# An antibody Fv against a Rhodobacterales DUF3572 protein, swap by swap

One aspartate stood out at this site: it sat on a helix beside two isoleucines and a lysine, and the starting antibody met it with a lysine, a glutamate and a phenylalanine at once. It belonged to the target, a DUF3572 domain-containing protein from unclassified Rhodobacterales. Nobody measured binding here; every structure and outcome was computed.

Target: MVFDLASAEILAIKAIDWIAADNELFEIFLGSSGADLNDVKAGAKDNMFLGSVLDFILMDDDWVKAFCESKSFEFNEPFLARQFLPGGDLPNWT

Starting Fv: VH: QVQLQQSGAELVRPGTSVKISCKASGYTLNAKEIGWVKQRPGHGLEWIGDIFSLLDITNYNEKFKGKATLTADTSSSTAYMQLSSLTSEDSAVYFCATDYKGHDYWGQGTTLTVSS VL: DIQMTQSSSSFSVSLGDRTTITCKASEDIGSGYAWFQQKPGNAPRLLISGLSGLQTGVPSRFSGSGSGKDYTLSITSLQTEDVATYYCQQRRSDPWTFGGGTKLEIK

Predicted structure:
């Protein structure tokens, strides 16, 4: 359950683990972020980086569904977690 | 094929420490998130904590902070749990577990007996 | 912490009968539930997850249902290999917690 920054951080760390378990997806993530493995290890402790991990997963509804099923989250929780992490509380245009 | 192989049973005295290993094989990457579970007769199953071996990050159940220390060696795909200051309440079967592509995999269990 | 309560610690069932095992959560856990089967000397085996459903290799006579705080594992046409202890688990909130288990025996 995502309800604060700490729970959002845990969700994002599990998202990195889920991405890394799929070699093809991990290569796409590394390529899109410009990160290498050492950058990912350091970034797992950086809330700006954790936010960007969720931005990556949130681009694809099938990824969100597969991640949530694998890591036992409700399908709206990656979106909620993003809002707790830096850069996620963007202005609402409506 | 994902497999988790745990170290063998331990018989130890109160006040000592023990280290249980969990070796993973069949992954497409080195070590992954490894969870640890305690099982005592009459107390069911308790989640101890997780280690994200790739990231070197741990997440503990508050009840087990100070009792359990989770570590991993990614080069050998092995996770470790050290239990300190052992008492008879630590006598249990301990399991490691992981998920891989939506499926849970469990080690065979390690029986710890703490006897005075 | 979310508590998971299995009110029956054991009960006896005849072969071929339908049985249900219940579990009550202290809070709404939505689809964040799981059911495990464990036989003596073995690790628990995941049967059902609320989000991913029936696990590969688990007979279709097993089904899980529930919402809010009330959850049920159903076994239709009980077989001898179904004699085991069954645990519910919540995966909604850390720490993940298990029910106390329900031992299923043959009459």
């Amino acid at each position: 359950m995502v309800f604060d920054l700490a729970s959002a951080e845990i969700l994002a760390i599990k998202a990195i683990d889920w991405i890394a378990a799929d070699n093809e997806l991990f290569e796409i993530f590394l390529g899109s972020s410009g990160a290498d493995l050492n950058d990912v290890k350091a970034g797992a402790k950086d809330n700006m980086f954790l936010g960007s991990v969720l931005d990556f997963i949130l681009m694809d509804d099938d990824w969100v569904k597969a991640f949530c099923e694998s890591k036992s989250f409700e399908f709206n929780e990656p979106f909620l977690a993003r809002q707790f992490l830096p850069g996620g509380d963007l202005p609402n245009w409506t | 094929q994902v497999q988790l192989q745990q170290s063998g049973a331990e018989l130890v005295r109160p006040g000592t420490s023990v280290k249980i290993s969990c070796k993973a094989s069949g992954y497409t990457l080195n070590a992954k998130e490894i969870g640890w579970v305690k099982q005592r007769p009459g107390h069911g199953l308790e989640w101890i904590g997780d280690i994200f071996s790739l990231l070197d990050i741990t997440n503990y159940n508050e009840k087990f902070k100070g009792k359990a220390t989770l570590t991993a060696d990614t080069s050998s795909s092995t996770a470790y749990m050290q239990l300190s200051s052992l008492t008879s309440e630590d006598s249990a079967v301990y399991f490691c577990a992981t998920d891989y592509k939506g499926h849970d995999y469990w080690g065979q269990g390690t029986t710890l007996t703490v006897s005075s | 912490d979310i508590q998971m309560t299995q009110s029956s610690s054991s009960f006896s069932v005849s072969l071929g009968d339908r049985t249900t095992i219940t579990c009550k959560a202290s809070e709404d856990i939505g689809s964040g539930y799981a059911w495990f089967q464990q036989k003596p000397g073995n690790a628990p085996r995941l049967l059902i997850s609320g989000l991913s459903g029936l696990q590969t290799g688990v007979p279709s006579r097993f089904s899980g249902s529930g919402s809010g705080k009330d959850y049920t594992l159903s076994i239709t046409s009980l077989q001898t290999e179904d004699v085991a202890t069954y645990y519910c688990q919540q995966r909604r909130s850390d720490p993940w917690t298990f029910g106390g288990g329900t031992k299923l025996e043959i009459k």

Numbering runs sequentially along each chain. Antibody residues are marked heavy or light, and unmarked residues are the target's. A script chose the swaps and made each variant from the best design so far, the incumbent.

## 1. Light R92D

Light R92, in CDR-L3, formed a salt bridge with target E77 and lay against M1, sharing a main-chain hydrogen bond with it. With the charge reversed, the variant ranked about the same and was not kept. The aspartate only grazed M1, which suggested that the arginine's contacts contributed little.

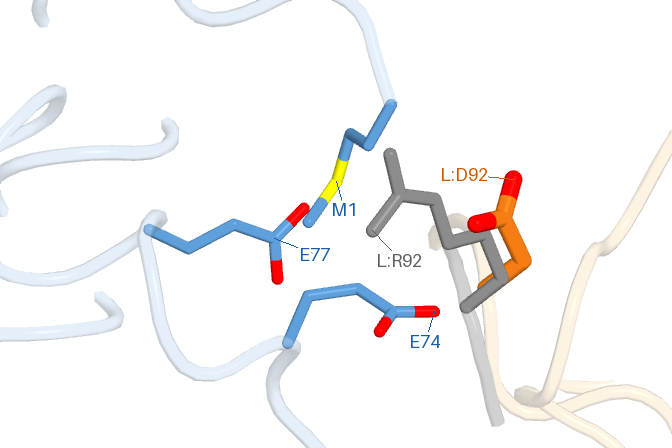
Light R92D near target M1, E74 and E77, with the old side chain gray, the new one orange and target residues blue. In every panel, a dashed line is a polar contact in that particular model; the text counts only contacts that most of the models share.

## 2. Heavy L55K + heavy G102F + light S93A

Heavy L55, in CDR-H2, rested on target I16 and A44, while the other two positions had no steady partner. This variant was predicted to bind far worse, and it could not be placed reliably on the target. Pushing a charge into a nonpolar patch was a plausible cause, although the other swaps could not be cleared.

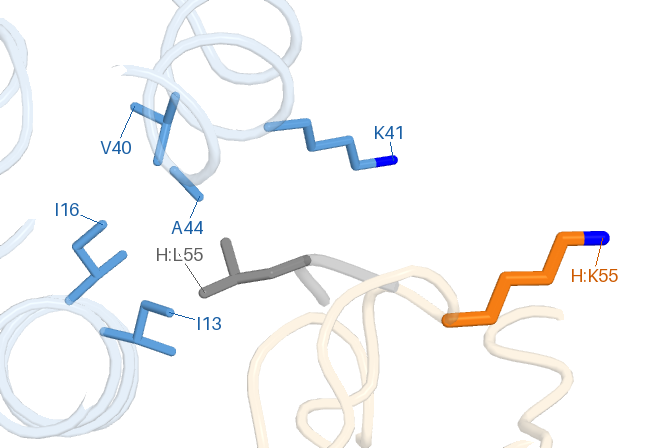
Heavy L55K, overlaid on the incumbent's pose, with target I13, I16, V40, K41 and A44.

## 3. Light S31K

Light S31, in CDR-L1, just brushed target E74. The ranking hardly moved with lysine, and the incumbent stayed. Despite the acid nearby, the lysine found no lasting contact. Elsewhere, heavy K32 gained a backbone hydrogen bond to D17 and light R92 a salt bridge to E74, to no evident benefit.

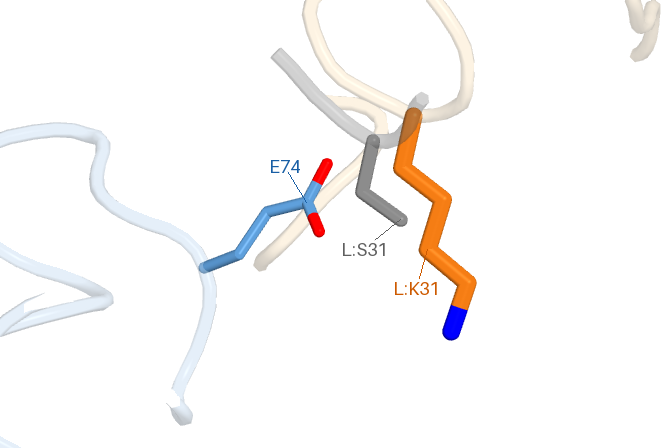
Light S31K beside target E74.

## 4. Heavy T28S + heavy F52W + heavy L55I

Heavy T28 skimmed target N23, heavy F52 lay across I13, K14 and D17, and heavy L55 covered I16 and A44. Each swap stayed within its chemical class, yet the variant ranked far worse. No trustworthy pose emerged. A larger ring or a β-branched chain may have fitted poorly against the target helices, but neither was tested alone.

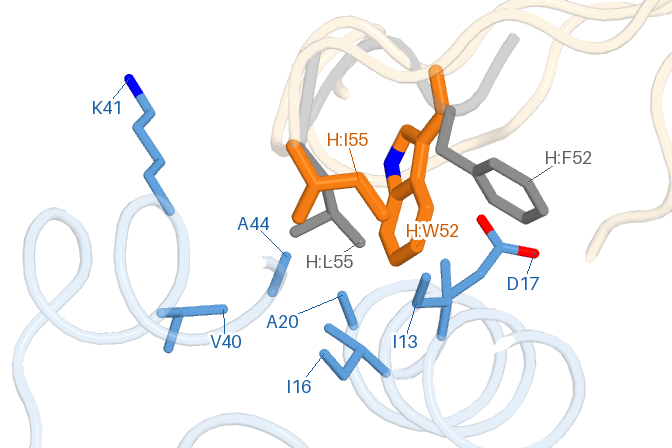
Heavy F52W + heavy L55I with target I13, I16, D17 and A44 among the surrounding residues.

## 5. Heavy E33L + heavy L54V + light R92S

Heavy E33, in CDR-H1, bridged target K14 and K71 and made a backbone hydrogen bond to D17, despite their like charges. Heavy L54 touched L37, and light R92 held M1 and E77. The modelled interaction got far weaker, leaving no dependable pose. Since light R92 had already proved replaceable, suspicion fell on the heavy swaps, especially the loss of an acid between two lysines.

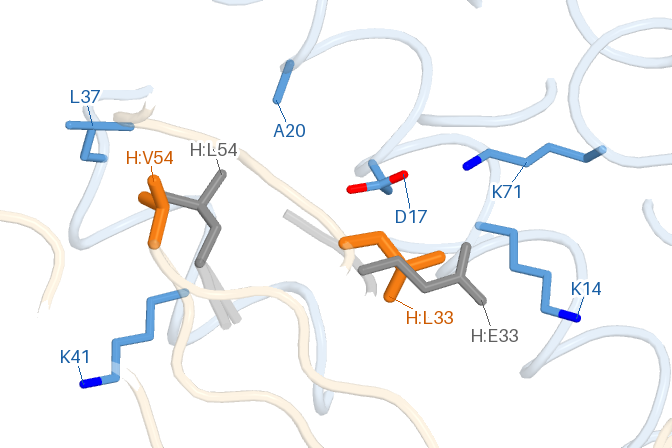
Heavy E33L + heavy L54V with target K14, D17, L37 and K71.

## 6. Heavy F52R

The ring of heavy F52, in CDR-H2, spanned target I13, K14 and D17. Arginine was predicted to bind about equally well and was not adopted. It leaned on D17 and formed a salt bridge there. Other contacts shifted: light D94 paired with K14, for instance, while heavy I57 left I13. Gains and losses may have cancelled, and the ring appeared dispensable.

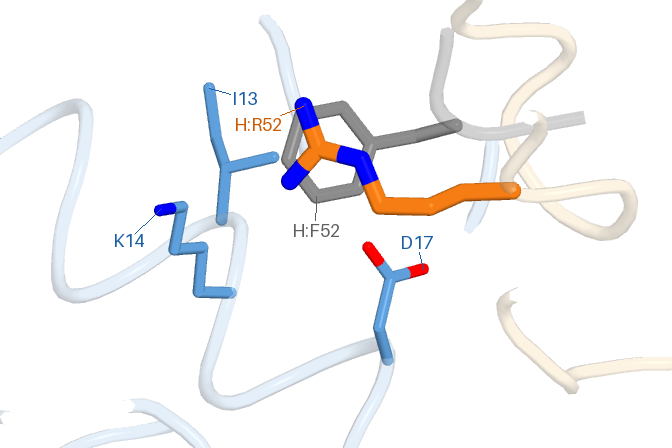
Heavy F52R against target I13, K14 and D17.

## 7. Light G32L

Light G32, in CDR-L1, made only glancing contact with target E74. With leucine the modelled interface improved, and this variant became the incumbent. The new side chain lay along the target loop at S72, F73 and E74. Light L51 moved from F73 to F75, and light R92 lost its main-chain bond to M1. The likely gain was burial of loop surface that glycine had left uncovered.

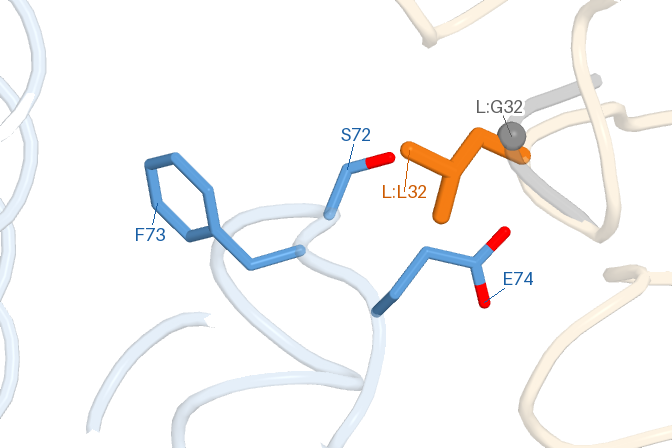
Light G32L alongside target S72, F73 and E74.

## 8. Heavy D99N

Heavy D99, in CDR-H3, was hydrogen-bonded to target S70; its initial salt bridge to K71 was absent from this incumbent. The amide version ranked level, so the aspartate stayed. Asparagine kept the bond and also rested against S70, implying that this contact did not need a charge.

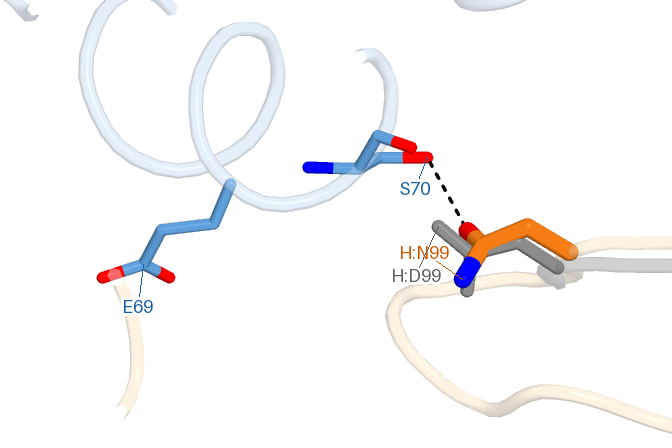
Heavy D99N next to target E69 and S70.

## 9. Light S31G

With leucine as its neighbour, light S31 now made a backbone hydrogen bond to target E74. The glycine variant was expected to be a weaker binder. That bond disappeared and light L32 came off S72 and F73, although light R92 picked up a salt bridge to E74. Glycine probably loosened the stretch of loop that positioned the leucine.

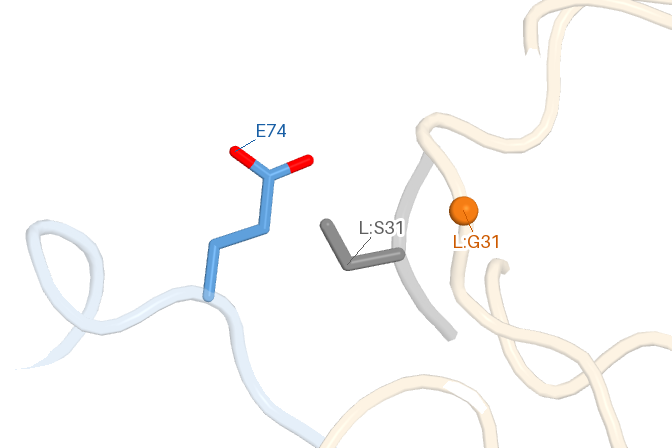
Light S31G near target E74.

## 10. Heavy L54M + heavy I57V + heavy K101R

Heavy L54 touched target L37, heavy I57 touched I13, and heavy K101 scarcely reached D22. The modelled interaction was essentially unchanged, and the incumbent stood. Methionine and valine kept the same partners, arginine grazed A21, and light R92 regained its main-chain bond to M1. These two nonpolar contacts seemed to tolerate modest changes of shape.

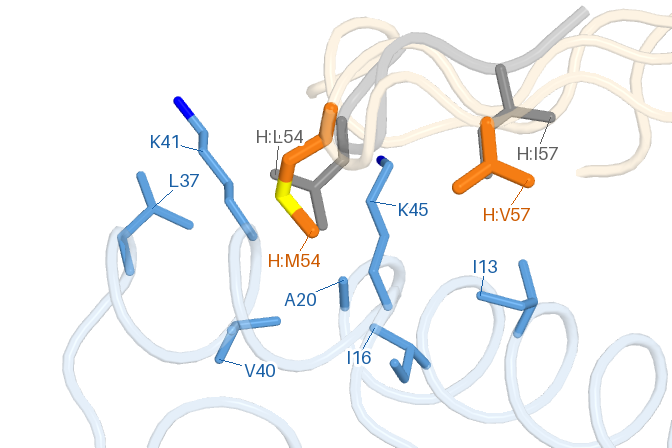
Heavy L54M + heavy I57V with target I13, L37 and their neighbours.

## 11. Heavy F52L + heavy K101H + light L32F

Heavy F52 covered target I13, K14 and D17, heavy K101 brushed D22, and light L32 lined S72 through E74. Together the swaps ranked far worse. Leucine retained I13 and D17, histidine settled on D22, and phenylalanine kept all three loop partners.

Around that phenylalanine, however, light S31 lost its bond to E74, light L51 lost F75 and light R91 lost S72. The bulkier ring may have displaced its neighbours, though the heavy swaps could have shared the blame.

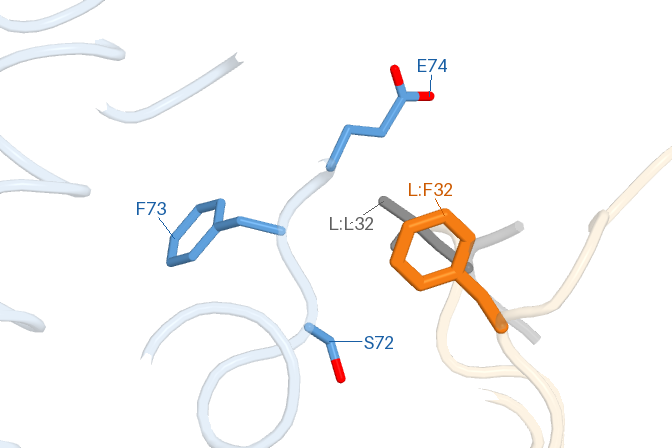
Light L32F against target S72, F73 and E74.

## 12. Heavy F52R + heavy D99T + light W96L

Heavy F52 sat on target I13, K14 and D17, heavy D99 bonded to S70, and light W96, in CDR-L3, pressed on S72. The combination was predicted to bind worse. Arginine again paired with D17, but neither threonine nor leucine held a steady contact. Because heavy F52R alone had been neutral in the starting design, the losses at S70 and S72 were the likelier cause.

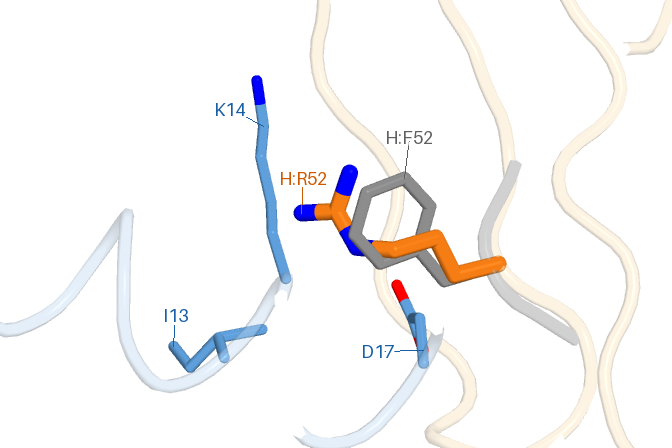
Heavy F52R facing target I13, K14 and D17.

## 13. Heavy F52I

Here isoleucine alone replaced the ring lying over target I13, K14 and D17. The variant ranked better and took over as incumbent. Heavy I52 touched only D17, so the contacts did not explain the gain. Perhaps a compact, β-branched side chain let the surrounding loops sit more comfortably; leucine had been tried only alongside other swaps and offered no clean comparison.

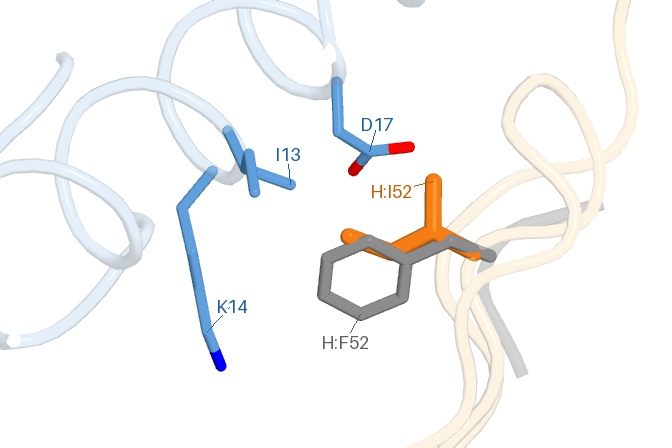
Heavy F52I beside target I13, K14 and D17.

## 14. Heavy N30E + light L51G + light S52Y

Heavy N30 had no stable partner. In CDR-L2, light L51 contacted target E69, S72 and F75, and light S52 touched E69. The modelled interface deteriorated. Tyrosine reached C68 and E69, and light S31 added a hydrogen bond to E74, but glutamate and glycine held nothing. Removing the leucine's packing was the simplest explanation, though it was not isolated.

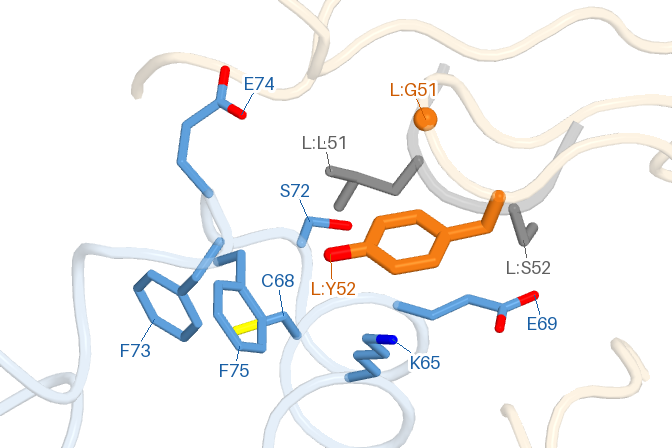
Light L51G + light S52Y with target C68, E69, S72 and F75.

## 15. Light S52G

Light S52 lay against target E69. Removing its side chain made no appreciable difference to the ranking, and serine was retained. Glycine only skimmed E69, so that small contact was apparently worth little.

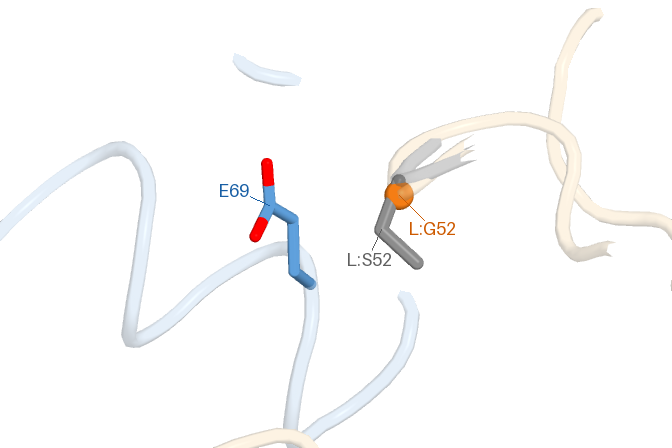
Light S52G next to target E69.

## 16. Light L32A

Light L32 still ran along target S72, F73 and E74. Trimmed to alanine, the design was expected to be a far weaker binder. Only a faint contact with E74 remained, while light S31 lost its backbone bond and light L51 let go of E69 and F75. This single swap suggested that the leucine both covered the target loop and supported the contacts around it.

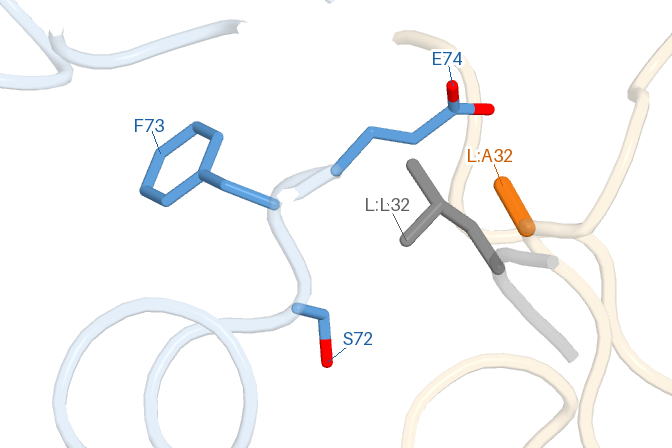
Light L32A with target S72, F73 and E74.

## 17. Heavy E33D + heavy D99N + light L51M

Heavy E33 bridged target K14 and K71 and bonded to D17, heavy D99 held S70, and light L51 touched E69, S72 and F75. The variant ranked on a par with the incumbent and was set aside.

Aspartate kept both salt bridges but lost the backbone bond to D17, asparagine still bonded to S70, and methionine spread over C68, E69 and F73 through F75. Among other gains, heavy D50 paired with K14. Each replacement seemed to preserve the chemistry that mattered.

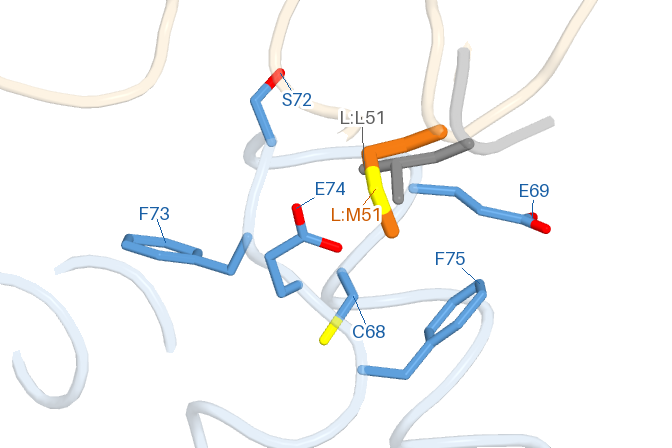
Light L51M with target C68, E69 and S72 through F75.

## 18. Heavy L29S + heavy A31G + heavy D99N

In CDR-H1, heavy L29 now rested on target N23 and heavy A31 had no steady contact; heavy D99 remained on S70. The modelled interaction got stronger, and all three swaps were carried forward.

Serine lay against A21, heavy G31 and heavy N30 both made main-chain hydrogen bonds with A20, and heavy T28 gained a backbone bond to N23. Heavy E33 gave up its bond to D17, while asparagine kept S70. Smaller side chains probably let the CDR-H1 backbone approach the end of the helix. Heavy D99N had been neutral earlier, which pointed to the other two swaps without separating them.

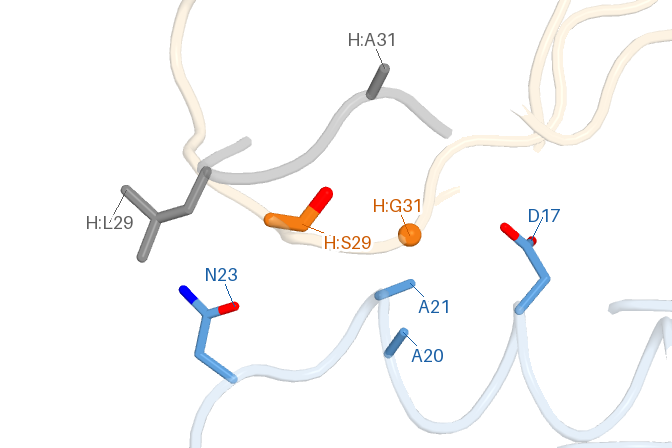
Heavy L29S + heavy A31G with target D17, A20, A21 and N23.

## The final design and what the target wants

Variant 18 was the best overall. It carried light G32L + heavy F52I + heavy L29S + heavy A31G + heavy D99N, ranked far better than the start, and had a confidently predicted interface.

Final Fv: VH: QVQLQQSGAELVRPGTSVKISCKASGYTSNGKEIGWVKQRPGHGLEWIGDIISLLDITNYNEKFKGKATLTADTSSSTAYMQLSSLTSEDSAVYFCATNYKGHDYWGQGTTLTVSS VL: DIQMTQSSSSFSVSLGDRTTITCKASEDIGSLYAWFQQKPGNAPRLLISGLSGLQTGVPSRFSGSGSGKDYTLSITSLQTEDVATYYCQQRRSDPWTFGGGTKLEIK

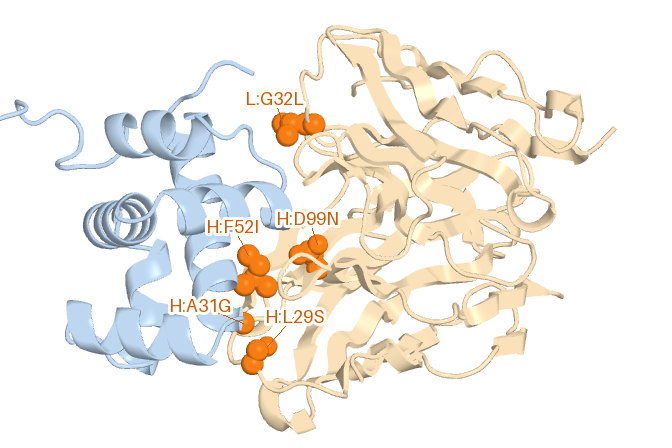
The whole final complex, with the target pale blue, the antibody pale orange and side chains that differ from the start as orange spheres.

On the light side, the predictions favored medium-sized nonpolar side chains over the target loop from S72 to F75. Leucine at light 32 had the clearest support, with serine beside it at light 31 and leucine or methionine at light 51. Light 52 and light 92 seemed to matter little.

On the heavy side, they favored isoleucine at heavy 52 against D17, and accepted aspartate or asparagine at heavy 99 for the bond to S70. Combined swaps also pointed to an acid at heavy 33 between K14 and K71, small residues at heavy 29 and 31 near A20 and A21, and nonpolar side chains at heavy 54, 55 and 57 over L37, I16 and I13.

The plainest things to avoid were a small residue at light 32 and glycine at light 31. Less certainly, because these came with other swaps, the predictions disfavored phenylalanine at light 32, tryptophan at heavy 52, lysine at heavy 55, loss of the heavy 33 acid, and removal of the packing supplied by light L51 or light W96.